Target, a DUF1934 domain-containing protein from Bacillaceae: MKENRMPVDISIRTTIRDGKQREKHSMDASGEVLWRGGLMVLRFQEPREEEEARTTQTIQLRDGNLSVRRSGAIAMNQRFVEGIKTEGTYHSVYGPMAMETDTEKVNYEWNEEQGKGIITLVYVLTLQGSVTGTYNMKVTFEEVAQ

Starting minibinder, 70 residues: GKVPLSKIGRLEELTPEEYDELIKMIAEIVKKRKTPRSVFKYLVMYLGYSLRNARQIVRSLIENGYLKEN

Predicted complex (target, then binder):
Amino acid sequence: MKENRMPVDISIRTTIRDGKQREKHSMDASGEVLWRGGLMVLRFQEPREEEEARTTQTIQLRDGNLSVRRSGAIAMNQRFVEGIKTEGTYHSVYGPMAMETDTEKVNYEWNEEQGKGIITLVYVLTLQGSVTGTYNMKVTFEEVAQ
Amino acid sequence: GKVPLSKIGRLEELTPEEYDELIKMIAEIVKKRKTPRSVFKYLVMYLGYSLRNARQIVRSLIENGYLKEN
């Protein structure tokens, strides 16, 4: 299968629920998507609001399972498998921390005509044994016209 | 003093001394962020704090003079 790589604009919209509290977070970035066999890889630099070191985010999707790796200013690995609690690592400024991800939903759709992909994640995150919230996350990426 | 990693997400289990040390550590980490909103987002999205704990931390940063309200 031939490797297919293209530049994309990326939009990430996250709603976080913690009891009665809600927070919405948005992020926009430019990056690339790569298709190789049944694997999709989305890679981008996280936007910097301050003079902070860069963090690269890599999102991989294969067979309905999704993983996120962030590297640079922070380091983490997180795996999303629908209906399964997975363990991950987060190397924070405090040191290595254990992550647990309880994934309710992983969905991916690709629209060939629009050159647009949508990833939807719903999960509960636990960090060092303490539940931090329920996350509803939508990642949209769209082909950049050359 | 060091803040125990097992208590980072359980602020109520920290002694007052441990909590003060945590606030100082966070102040250094976020020292280039100018607004409570920017710090709050960082605590939640990059440090993994719950919304409740992130709000408490921002409040403490302001009360201790590390962060300006507004």

The site spans several target strands and their loops. One side offers the hydrophobic target residues V93, Y94 and M97, while the other is more polar, with D18, Q21 and E23 next to I16. All structures here are modelled, and the effects on binding are predicted from them rather than measured. Each variant is compared with the baseline, the best design so far.

## Variant 1: L51F

L51F lowers computed binding. The binder's L51, in helix 3, nestles among target I16, D18, Q21, R22 and E23 and makes a backbone hydrogen bond to D18. With phenylalanine there is no reliable placement of the binder, possibly because the ring is too bulky.

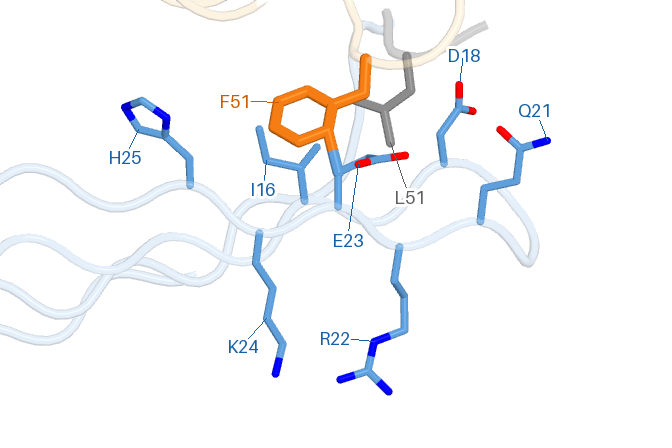
L51F near target I16, D18 and E23, with the old side chain gray, the new one orange and target residues blue. Dashes in these pictures mark polar contacts in a single prediction; some don't hold up in repeat predictions, and the text doesn't count them.

## Variant 2: R37N

Computed binding holds steady with R37N. The binder's helix 2 loses a salt bridge to target E23, and asparagine finds no lasting partner. That bridge appears dispensable, although contacts also shift elsewhere.

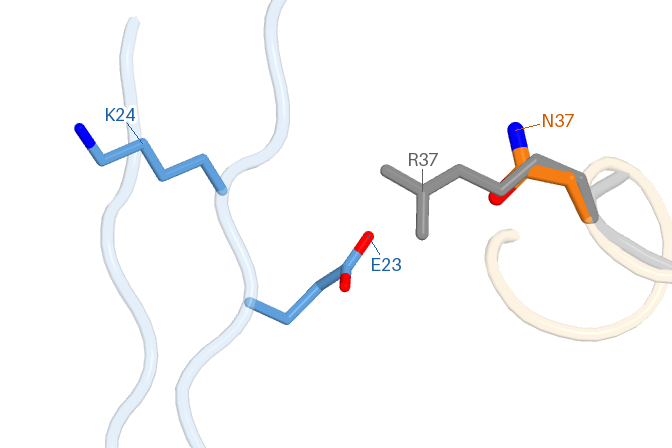
R37N beside target E23 and K24.

## Variant 3: L51H

With L51H, computed binding drops sharply. The complex can no longer be modelled with confidence, so the cause is uncertain, but a polar ring may be a poor substitute for leucine's nonpolar packing beside target I16.

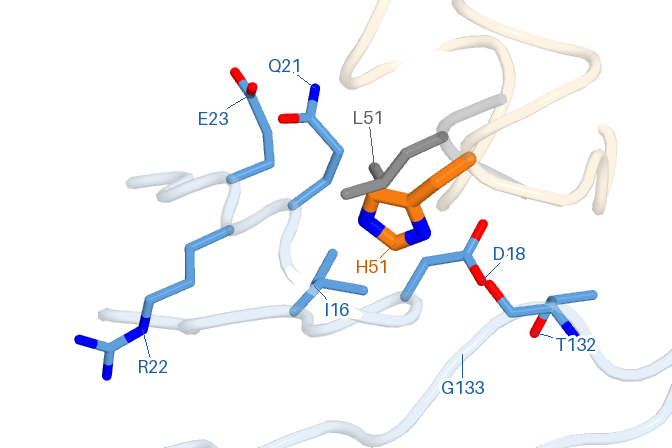
L51H with target I16, D18, Q21 and E23.

## Variant 4: R55E

R55E sends computed binding far down. Arginine in the binder's helix 3 hydrogen-bonds to target Q21, whereas the variant has no dependable binding mode. A negative charge may be unwelcome near target E23.

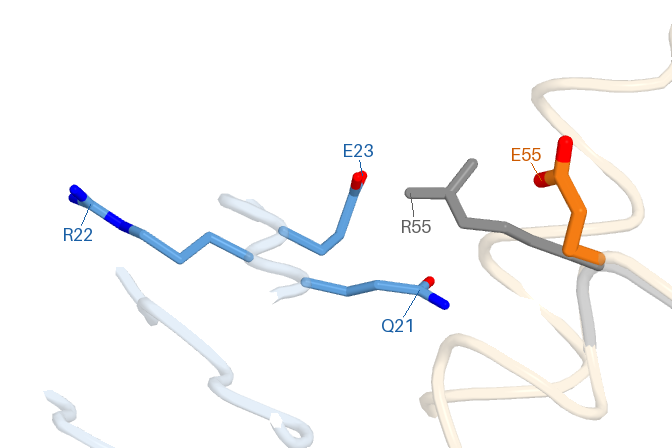
R55E overlaid on the baseline pose, with target Q21, R22 and E23.

## Variant 5: K32N

K32N leaves computed binding about level. This binder loop residue only grazes target E51 as lysine, and E50 and E51 as asparagine, so there is probably little to lose.

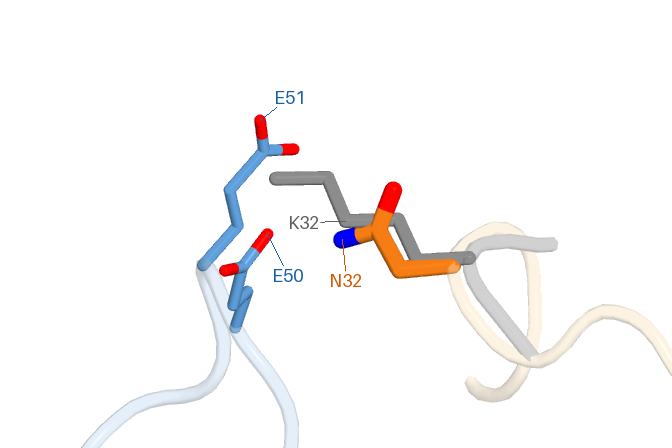
K32N near target E50 and E51.

## Variant 6: R10Y

Computed binding hardly moves with R10Y. Tyrosine keeps this binder loop's hydrogen bond to the backbone of target G129 and adds packing against S130, to no evident benefit.

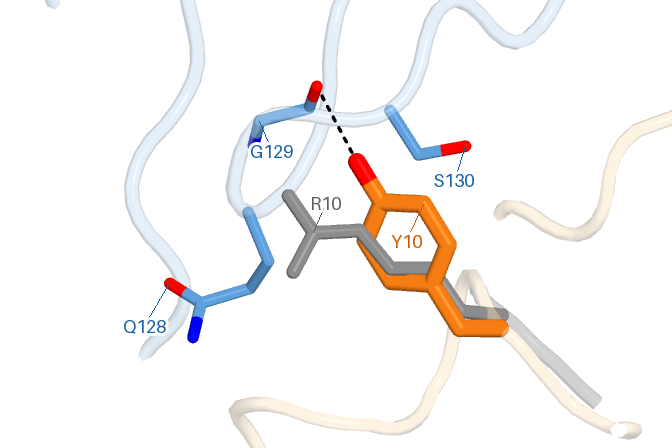
R10Y alongside target Q128, G129 and S130.

## Variant 7: R55Q

R55Q brings a large fall in computed binding. The arginine that bonds to target Q21 is gone, and no trustworthy pose emerges. Since glutamine is neutral, charge repulsion alone cannot explain both losses here; arginine's reach or positive charge may matter.

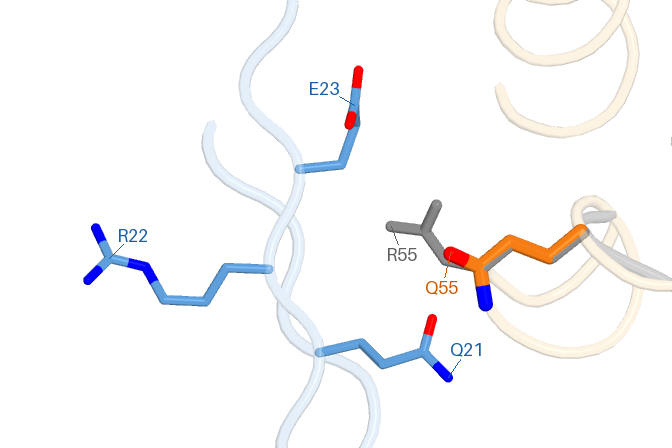
R55Q superimposed on the baseline pose, with target Q21, R22 and E23.

## Variant 8: K32T

K32T makes no real difference to computed binding. A faint contact with target E51 gives way to an equally faint one with E52, again suggesting a peripheral position.

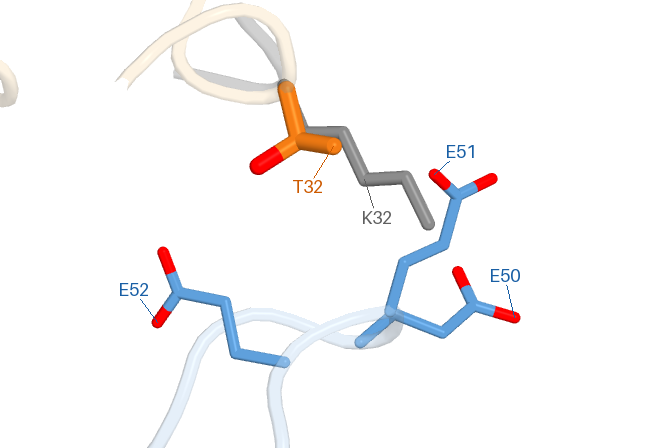
K32T near target E50, E51 and E52.

## Variant 9: R33K

With R33K, computed binding stays put. Arginine in this binder loop forms salt bridges with target E49 and E52, and lysine pairs with E50 and E52. The acidic stretch seems to accept either cation.

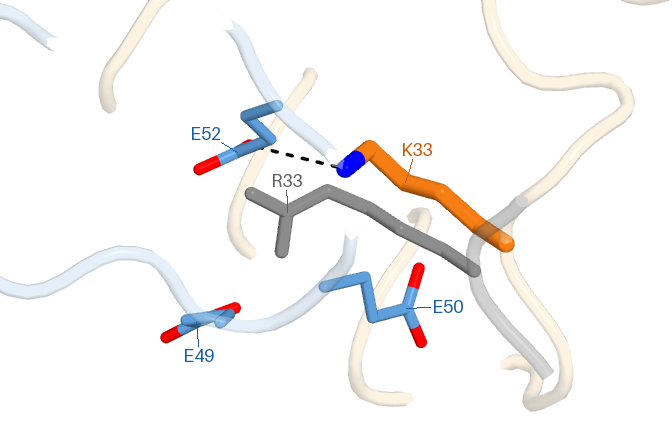
R33K with target E49, E50 and E52.

## Variant 10: S50N

S50N raises computed binding and becomes the baseline. Both side chains, in the binder loop before helix 3, rest against target T132, so the local contact does not explain the gain.

Elsewhere, binder I8, Y46 and L47 pick up packing with target Q128, I74 and Y94 respectively, while binder G9 and R52 lose backbone hydrogen bonds. The binder may be settling a little differently.

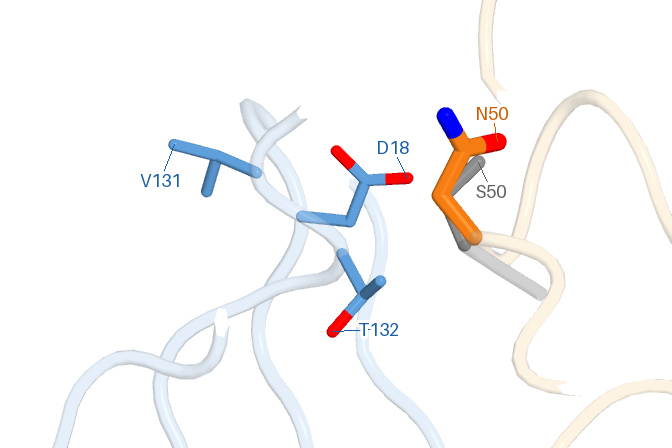
S50N beside target D18, V131 and T132.

## Variant 11: I29F

Computed binding is essentially unchanged by I29F, so isoleucine stays. From the binder's helix 1, it touches target V93, and phenylalanine reaches Y94 as well. Extra contact does not automatically improve a design.

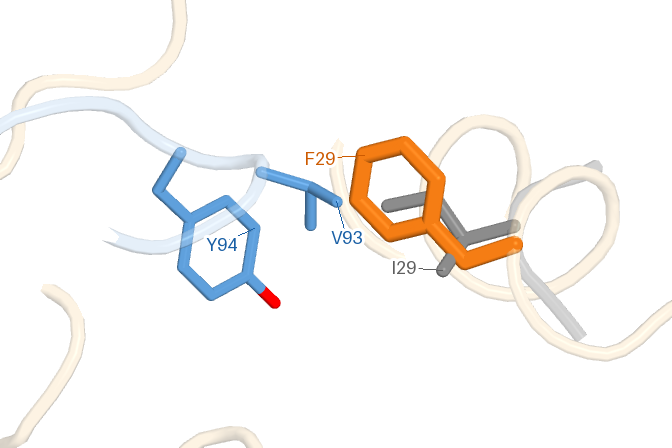
I29F with target V93 and Y94.

## Variant 12: G48R

Computed binding goes up with G48R, which joins S50N in the baseline. Glycine, in the binder loop after helix 2, only brushes target L127 and T132. Arginine lies against target L125, and the backbone hydrogen bonds of binder G9 and R52 return.

The new charge sits close to target R70, which would normally be unfavorable. Packing by arginine's long side chain, together with the restored bonds, plausibly outweighs that cost.

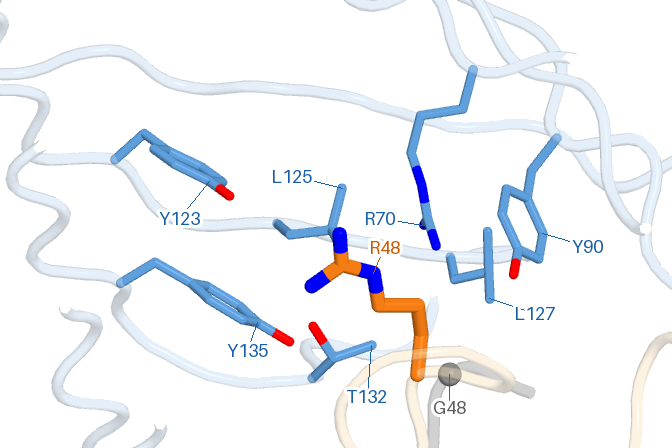
G48R among target R70, Y90, L125, L127 and Y135.

## Variant 13: G9L

G9L lifts computed binding and is carried forward too. This binder loop position trades a backbone hydrogen bond with target S130 for packing against M97 and L127, nonpolar partners well suited to leucine.

Binder L5 also reaches target M97, and binder R48 gains hydrogen bonds to target Y90 and Y135. Binder L22 loses its contact with target Y94, and binder Y46 its hydrogen bond to target E46. The gain may reflect both hydrophobic burial and a better seated R48.

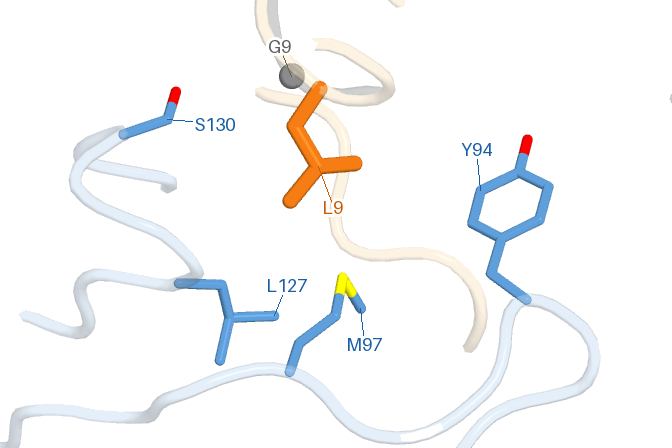
G9L with target Y94, M97, L127 and S130.

## Variant 14: L51N

Computed binding falls steeply with L51N. Asparagine hydrogen-bonds to target D18 and still touches E23, but gives up leucine's packing with I16, Q21 and R22. Binder N50 also loses target T132. Taken with the two ring substitutions, this suggests that the spot needs both leucine's shape and its nonpolar character.

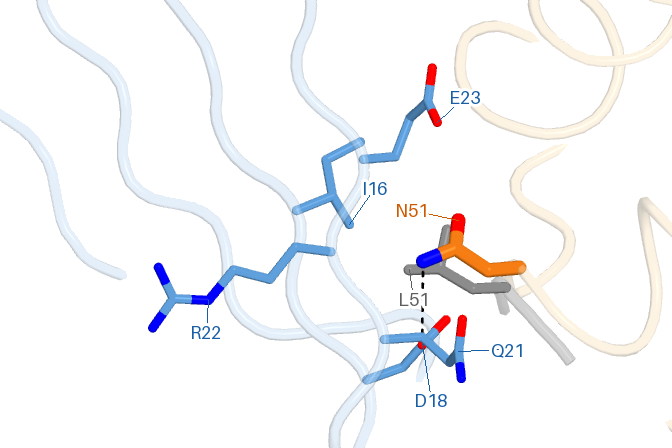
L51N among target I16, D18, Q21, R22 and E23.

## Variant 15: R55K

R55K keeps computed binding about the same, and the baseline retains arginine. Lysine preserves both the hydrogen bond and the packing with target Q21. Given the losses with glutamate and glutamine on the starting design, a long, positive side chain appears to be what counts.

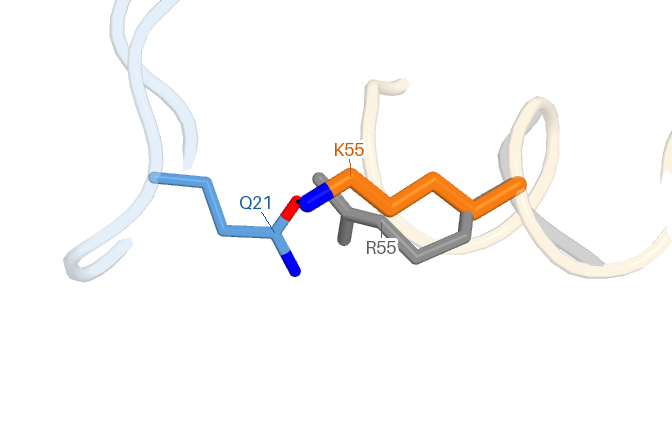
R55K beside target Q21.

## Variant 16: I8F

I8F takes computed binding down. Either residue in this binder loop contacts target Y94, but with phenylalanine, binder L5 loses target M97 and binder R48 loses its hydrogen bonds to target Y90 and Y135. The larger ring may nudge the interface out of alignment.

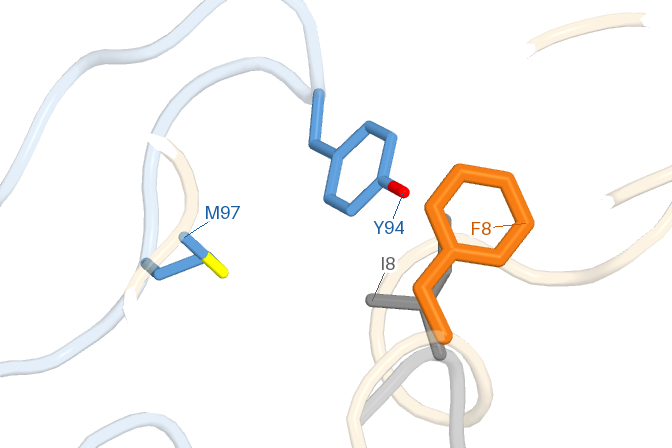
I8F near target Y94 and M97.

## Variant 17: Y49M

With Y49M, computed binding goes down a long way. The binder's loop tyrosine both packs against target Y94 and hydrogen-bonds to it, while methionine holds no stable contact. Binder R48 also loses its bonds to target Y90 and Y135, and binder N50 its contact with target D18, so Y49 probably helps position the whole loop.

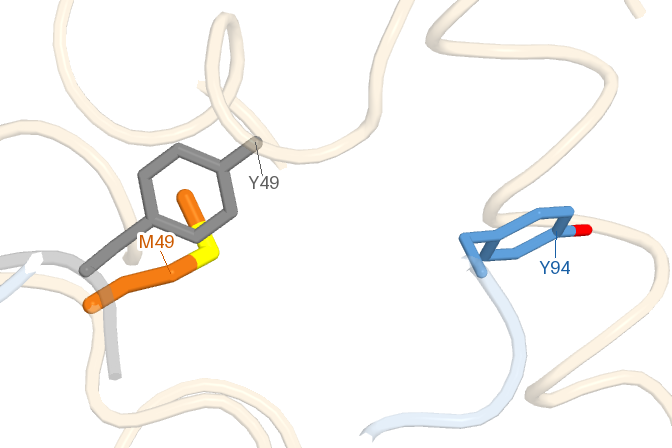
Y49M beside target Y94.

## What the predictions favor

The best design combines S50N, G48R and G9L, with computed binding far above that of the start: GKVPLSKILRLEELTPEEYDELIKMIAEIVKKRKTPRSVFKYLVMYLRYNLRNARQIVRSLIENGYLKEN

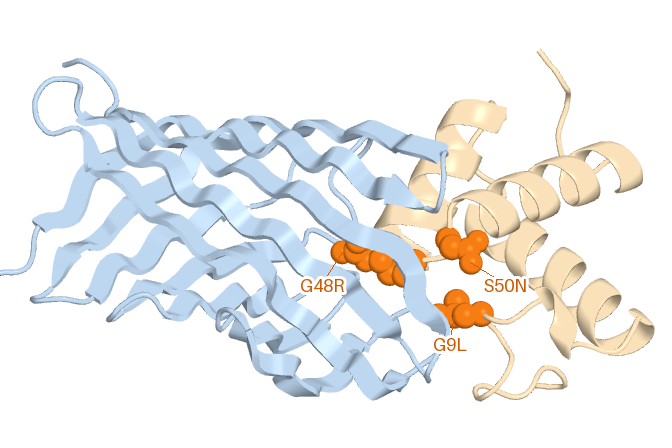
The final complex, with the target pale blue, the binder pale orange and the mutated side chains as orange spheres.

The predictions favor an interface built around binder positions 48 to 51: arginine at 48 to reach target Y90, L125 and Y135, tyrosine at 49 against target Y94, asparagine over serine at 50, and leucine at 51 beside target I16. They also favor arginine or lysine at 55, facing target Q21, and leucine over glycine at 9 to cover target M97 and L127.

Binder positions 10, 29, 32, 33 and 37 tolerate the mutations tried but gain nothing from them. The changes to avoid are rings or polar residues at 51, glutamate or glutamine at 55, phenylalanine at 8, and loss of the hydrogen-bonding aromatic at 49.